# Side-chain changes in a minibinder against a YdhG-like protein

A tryptophan in a loop, with lysine and arginine side chains nearby, marks the binding site on this YdhG-like domain-containing protein from Rhodobacterales. The binder is a helical protein of 63 residues. All structures and binding effects described here are computed rather than measured.

Target sequence: MNMPDMPHTVAQAFAKVPDPARARLLRIRCLIFENSEGMETIGPITETLKWGEPAYLTQVTKSGTTIRLGQSRSAPKDAAIFLNCQTSLVEEFRMQFANVFRFEKNRAVIIPHDRPLPENAVSFCLRRALNYHESKRREQWNGG

Starting binder: QPPLTPAELLDRFFDVADRNPEGEEAAKLLNAIMDEAEDDEALEAEFNRRNAALIERAERAQQ

A model of the two together, with the target as the first chain:
């Protein structure tokens, strides 16, 4: 698998995260790029820092919302996927994946460190985030 | 007493982070900022400026 070179500042952000969360966040990074390759509407991913955390944006296509990677604020061993709290995503995932993930506020999908990484469920969440605005575009045109 | 604005929370965050950047209090402050201002580009730009300065200071201290 050919992963893009990680920017130095992003690499520093991952290096500050202790295991087991770091290894999981790095695997989630791989899943972000893998799922983006599988969906033409997503296009290239911009990898940067947002609020000091690794962040993944669809700046070229604007198909999705920003994905940020970090740790659970209440349980730092757990990896976290942060999504914009103004979207419906975490609310939807809370309903669909209540038995797979924990959730914090309307922004965080928390992956318990003491279970295998549920890669299919994670990939589903990542694809929904990466295509979030594309889906909403159809709704906006219905008003016009 | 009125709740802190996102800008005031940002100031408090950097005061705390200068002493203990990975502490629970710093994390709670960032979370509070995110609850209100995640999409605020001007505030994020200010965060980025101050965070870069903090990192640069820490890197000089290692030399």

Initially, binder Ile33 and Met34 (helix 2) and Leu43, Glu44 and Phe47 (helix 3) surround target Trp51. Binder Asp35, Glu38 and Glu44 pair with basic target residues.

## 1. Glu38Phe

Binder Glu38, in the loop between helices 2 and 3, forms a salt bridge with target Arg68 and rests against Asn84. The predicted binding outlook for Glu38Phe is negative. The variant cannot be placed reliably on the target, possibly because phenylalanine offers the arginine no opposite charge.

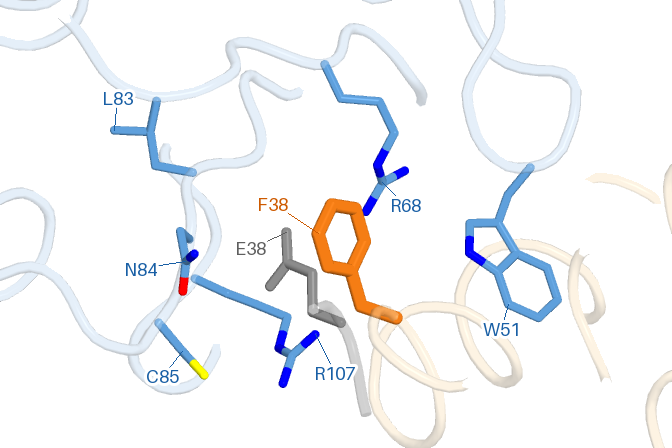
Glu38Phe near target Trp51, Arg68 and Asn84, with the old side chain gray, the new one orange and target residues blue. The close-ups each come from a single predicted structure, whose polar contacts are dashed; a bond that most other predictions lack is treated as absent in the text.

## 2. Glu44Gln

Binder Glu44 lies against target Lys50 and Trp51 and pairs with the lysine's charge. Introducing Glu44Gln improves the modelled grip, and the change is kept. Glutamine retains the packing and trades the salt bridge for a hydrogen bond to the Trp51 backbone. Binder Asn48 also gains hydrogen bonds, so better backbone pairing may explain the gain.

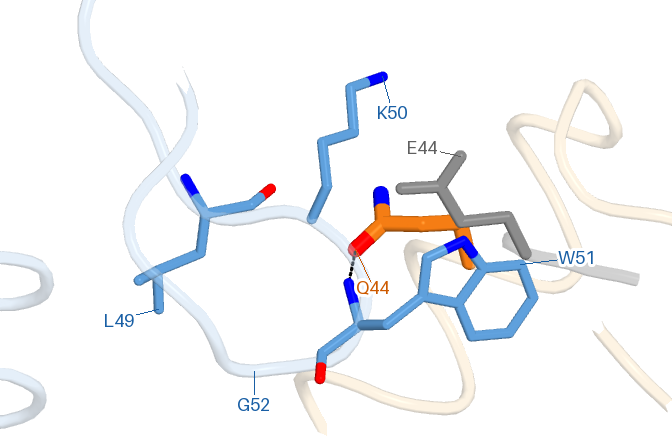
Glu44Gln beside target Lys50 and Trp51.

## 3. Glu38Phe

In the best design so far, binder Glu38 leans on target Asn84. Here Glu38Phe severely compromises predicted affinity. No dependable complex emerges, and the loss of that packing alone hardly explains so large a drop.

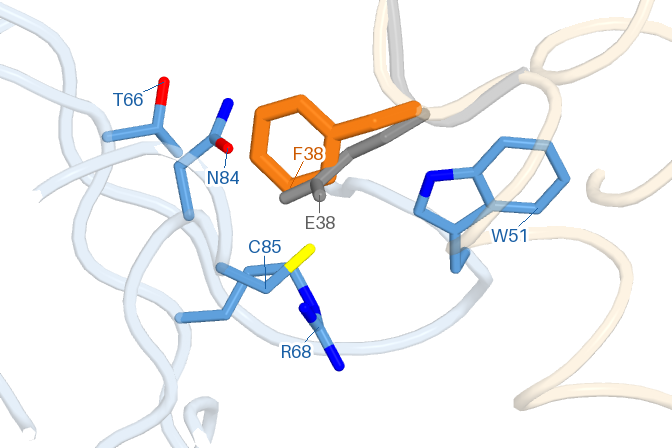
Glu38Phe laid onto the earlier design's pose, near target Arg68 and Asn84.

## 4. Asn48Asp

Binder Asn48, in helix 3, hydrogen-bonds to the backbone of target Leu49 and Gly52. Asn48Asp is predicted to make the design bind better and is carried forward. Aspartate packs against Lys50, forms a salt bridge with it and accepts a hydrogen bond from the Trp51 backbone. Adding charge without adding length probably suits this spot.

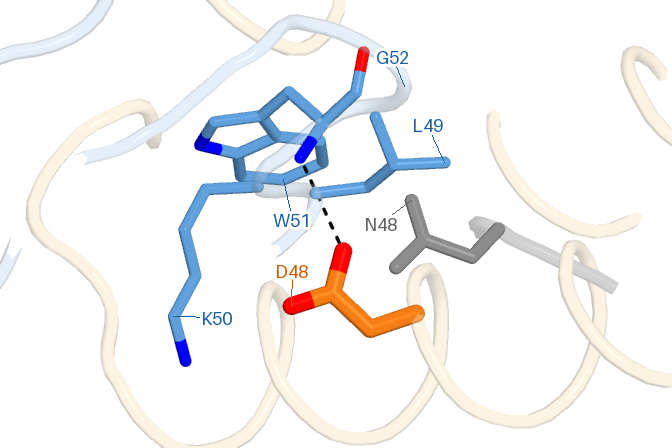
Asn48Asp beside target Leu49, Lys50, Trp51 and Gly52.

## 5. Glu38Phe

Binder Glu38 now forms salt bridges with target Arg68 and Arg107, plus a backbone hydrogen bond with Trp51. The computed outlook for Glu38Phe is strongly negative. The backbone bond survives and the ring lies against the arginines and Asn84, but packing apparently cannot replace charge pairing.

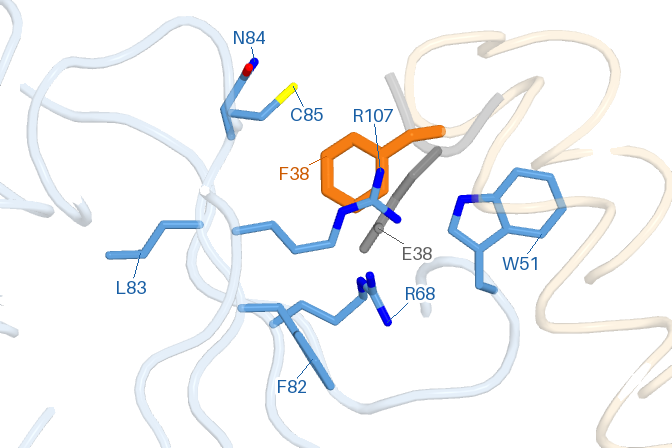
Glu38Phe among target Trp51, Arg68, Asn84 and Arg107.

## 6. Asp48Glu

Binder Asp48 engages the charge of target Lys50 and the backbone of Trp51. Asp48Glu loosens the predicted grip. Glutamate bonds to the Trp51 and Gly52 backbone but loses the salt bridge, suggesting that the extra methylene misplaces the carboxylate.

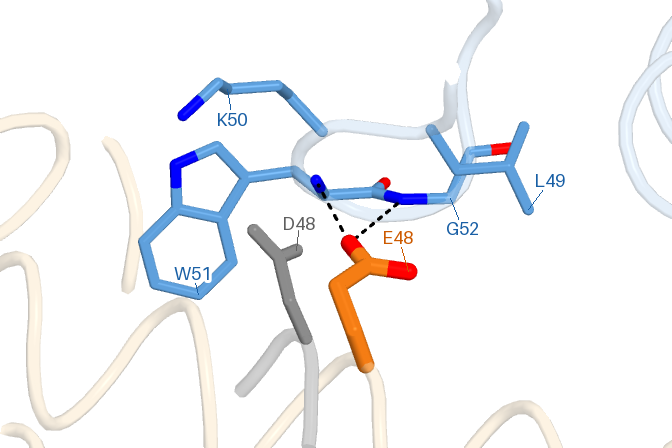
Asp48Glu beside target Lys50, Trp51 and Gly52.

## 7. Asp48Gln

Asp48Gln replaces the same binder partner of target Lys50 with a longer, neutral amide. Predicted affinity falls sharply. The binding arrangement becomes uncertain, plausibly because both charge and length are altered.

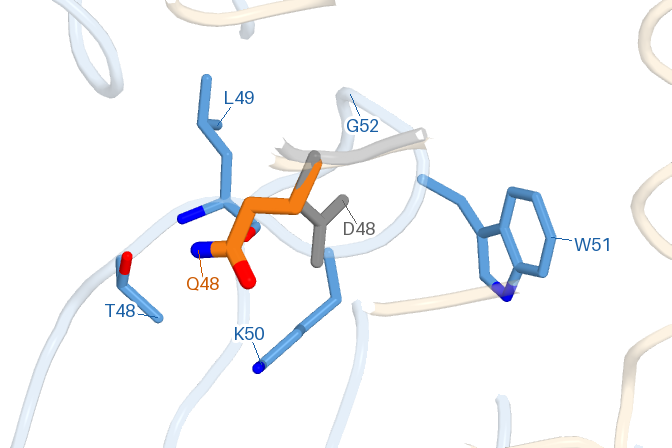
Asp48Gln laid onto the earlier design's pose, near target Lys50 and Trp51.

## 8. Ala37Leu

Binder Ala37, at the end of helix 2, only grazes target Trp51. Ala37Leu is expected to make the design bind far worse. The variant has no well-defined position on the target. Added bulk might disturb the adjoining binder loop, though the contacts do not establish this.

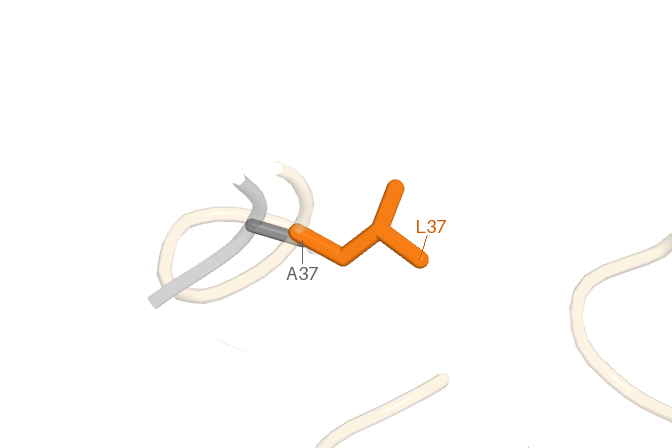
Ala37Leu, with no target residue close enough to be drawn.

## 9. Glu38Gly

Glu38Gly removes the binder side chain that pairs with target Arg68 and Arg107. The predicted outlook is unfavorable. Glycine merely brushes Trp51 and Arg107. Since no bulk is added, the result suggests that the glutamate itself contributes.

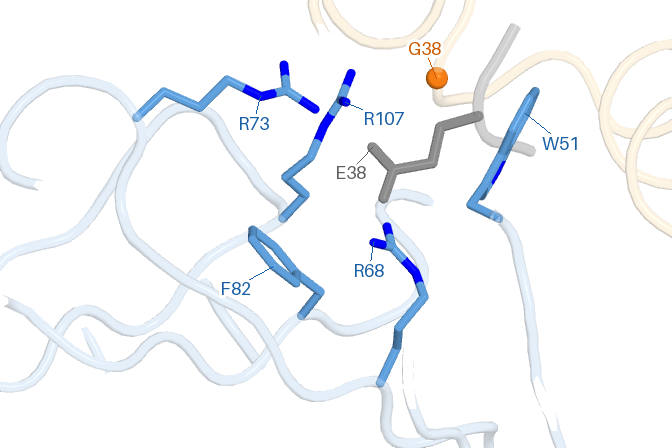
Glu38Gly near target Trp51, Arg68 and Arg107.

## 10. Gln44Asp

Binder Gln44 rests against target Lys50 and Trp51. Gln44Asp greatly weakens the modelled grip. Aspartate gains a salt bridge with Lys50 and a hydrogen bond to the Trp51 backbone, yet binder Glu38 loses its salt bridge with Arg68 and its packing against Arg107. The shorter side chain may secure local contacts by shifting the binder.

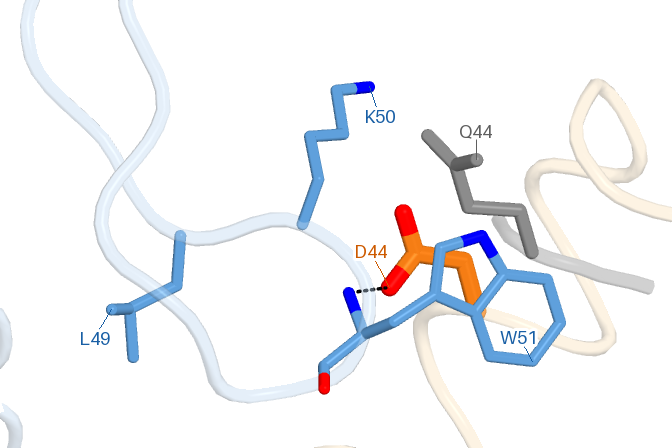
Gln44Asp beside target Lys50 and Trp51.

## 11. Glu38Lys

Glu38Lys reverses the binder charge facing target Arg68 and Arg107. It greatly reduces computed affinity. No reliable complex is obtained, consistent with repulsion between lysine and the arginines.

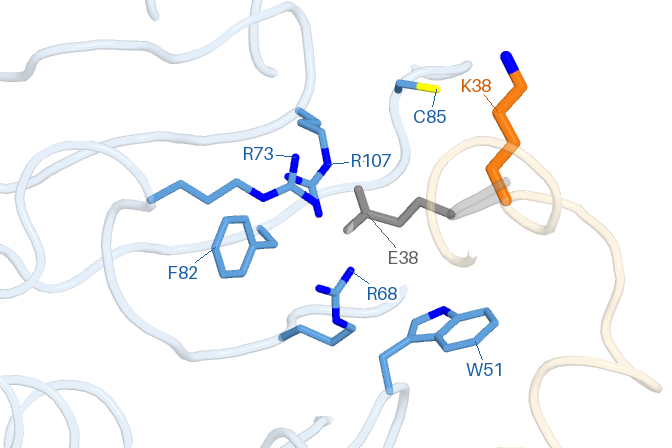
Glu38Lys near target Trp51, Arg68 and Arg107.

## 12. Asp48Ser

Asp48Ser puts a small hydroxyl in place of the binder carboxylate that meets target Lys50 and the Trp51 backbone. The design is predicted to bind much worse. Its placement is unresolved, and the likely cost is again the lost salt bridge.

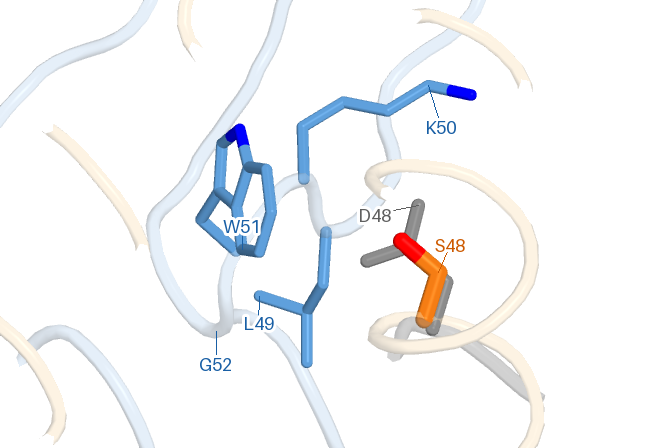
Asp48Ser laid onto the earlier design's pose, near target Lys50 and Trp51.

## 13. Ala37Glu

Ala37Glu adds an acid where binder alanine scarcely reaches target Trp51. The computed outlook is negative. Glutamate remains just as peripheral and finds no charged partner, while binder Glu22 loses contact with target Lys16. As with leucine, a larger side chain seems unhelpful, for reasons the contacts leave unclear.

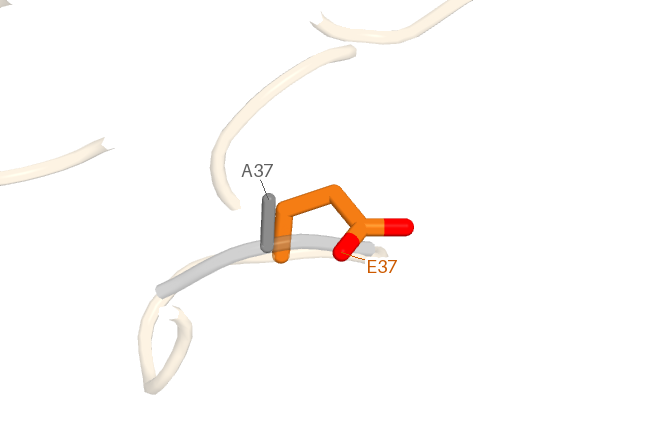
Ala37Glu, with no target residue near enough to show.

## 14. Gln44Glu/Asn51His

Binder Gln44 lies against target Lys50 and Trp51, while binder Asn51, in helix 3, skims target Gly52. Together, Gln44Glu/Asn51His tightens the predicted grip, and both changes are kept. The restored glutamate pairs with Lys50 and hydrogen-bonds to Trp51, whereas histidine only brushes Leu49 and Gly52. Neither change can be credited alone. Because glutamine was favored before Asp48 arrived, the preference at position 44 may depend on its neighbors.

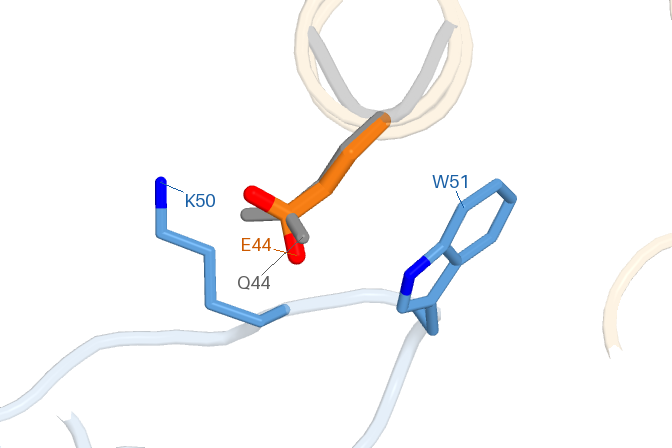
Gln44Glu beside target Lys50 and Trp51.

## 15. Met34Asp

Binder Met34, in helix 2, packs against target Trp51. Met34Asp heavily compromises predicted affinity. The variant finds no convincing placement, perhaps because a short carboxylate cannot cover the indole ring as a long aliphatic chain does.

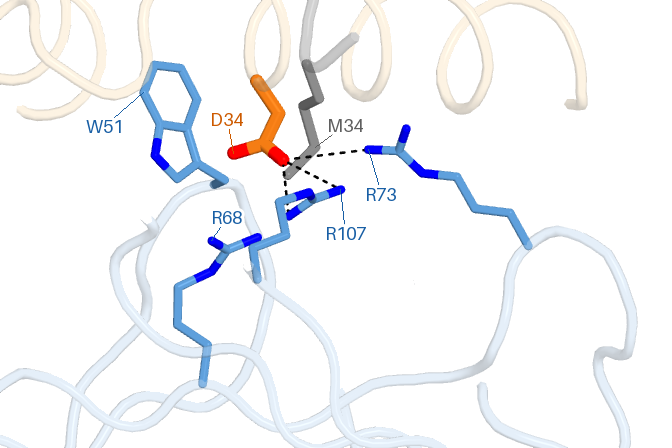
Met34Asp near target Trp51, Arg68 and Arg107.

## 16. Glu38Phe

Binder Glu38 still pairs with target Arg68 and Arg107 in the best design so far. With Glu38Phe, the design is expected to bind far worse. The ring contacts Leu83, Asn84 and Arg107, and neighboring binder Asp39 also loses its salt bridge with Arg107. The new packing again appears a poor substitute for charge.

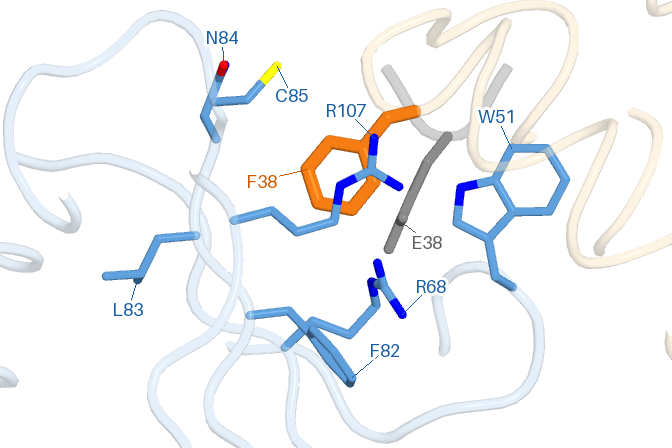
Glu38Phe among target Arg68, Leu83, Asn84 and Arg107.

## 17. Asp35Trp/Ile55Val

Binder Asp35, in helix 2, forms a salt bridge with target Arg73, and binder Ile55, in helix 3, rests on target Thr9. The predicted outlook for Asp35Trp/Ile55Val is negative. Tryptophan gives up the salt bridge for packing and a backbone hydrogen bond with Lys105, while the smaller valine hardly reaches Thr9 and Gln12. Either change could be responsible.

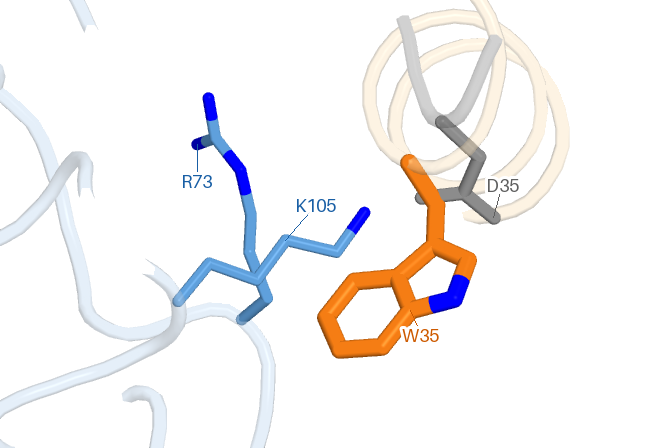
Asp35Trp near target Arg73 and Lys105.

## 18. Met34Lys

Met34Lys places a long, basic side chain where binder methionine covers target Trp51. It improves the modelled grip and is retained. Lysine still packs against the ring and adds a salt bridge with target Glu53, which apparently outweighs the nearby like charge of Arg68.

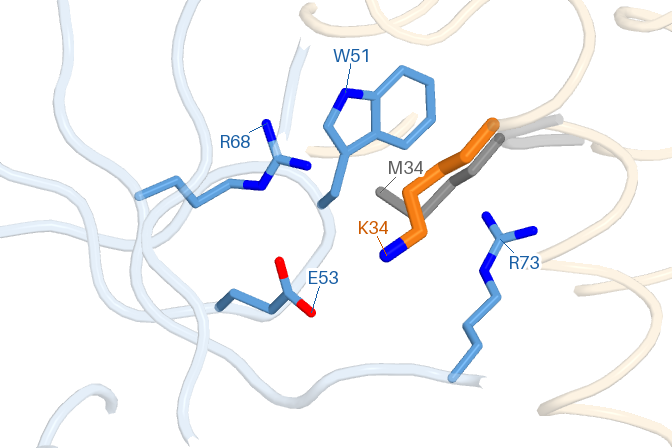
Met34Lys among target Trp51, Glu53 and Arg68.

## 19. Leu30Tyr/Glu38Phe

Binder Leu30, in helix 2, lightly contacts target Trp51, and binder Glu38 pairs with Arg68 and Arg107. Leu30Tyr/Glu38Phe sharply lowers predicted affinity. Tyrosine hydrogen-bonds to Glu53 and the Trp51 backbone, but phenylalanine only packs against the arginines. Binder Leu43 also leaves Trp51, and Glu44 loses its salt bridge with Lys50. Earlier variants make Glu38Phe the likely cause, leaving the tyrosine's own effect unknown.

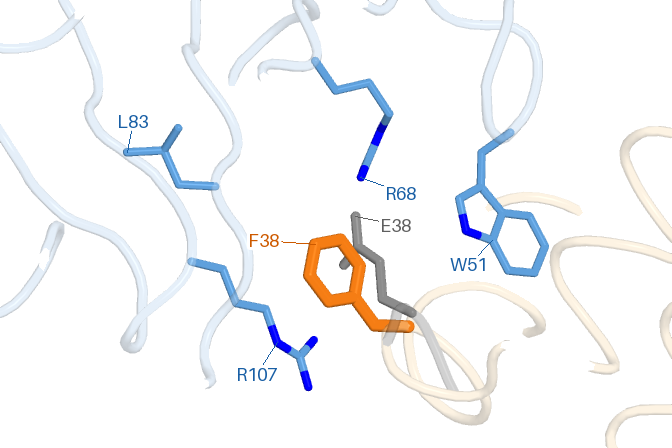
Glu38Phe near target Trp51, Arg68 and Arg107.

## The final design

Variant 18 is the best overall, with a confidently modelled interface and far better predicted binding than the start. It carries Met34Lys/Asn48Asp/Asn51His, with position 44 returned to glutamate.

Final binder: QPPLTPAELLDRFFDVADRNPEGEEAAKLLNAIKDEAEDDEALEAEFDRRHAALIERAERAQQ

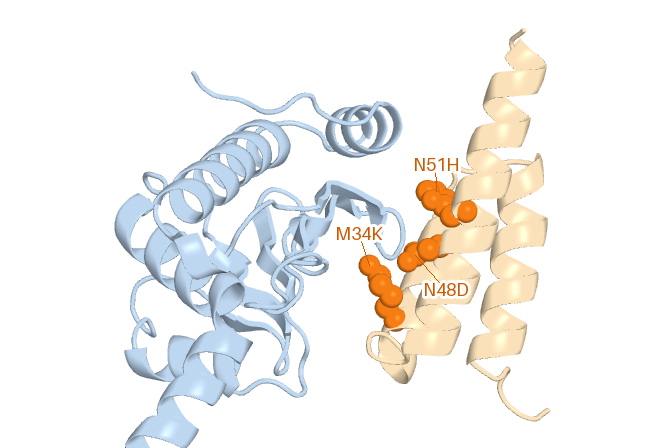
The final complex, with the target pale blue, the binder pale orange and side chains that differ from the start as orange spheres.

## What the predictions favor

The predictions favor enclosing target Trp51 with binder Ile33, Leu43, Phe47 and a long side chain at position 34, where lysine also reaches target Glu53. Around this core, they favor precisely placed acids: binder Glu38 against target Arg68 and Arg107, and binder Asp48 against Lys50 and the Trp51 backbone. Position 44 suits glutamate or glutamine, depending on context. Binder Asp35 and Asp39 pair with target Arg73 and Arg107, and binder Glu22, Ile55 and Glu59 meet the target helix bearing His8, Thr9 and Lys16, although none of these is tested alone.

The predictions disfavor aromatic, basic or absent side chains at binder position 38, longer or neutral ones at 48, aspartate at 34 or 44, and enlargement of Ala37. Negative charge appears to help this basic site only where side-chain length places it well.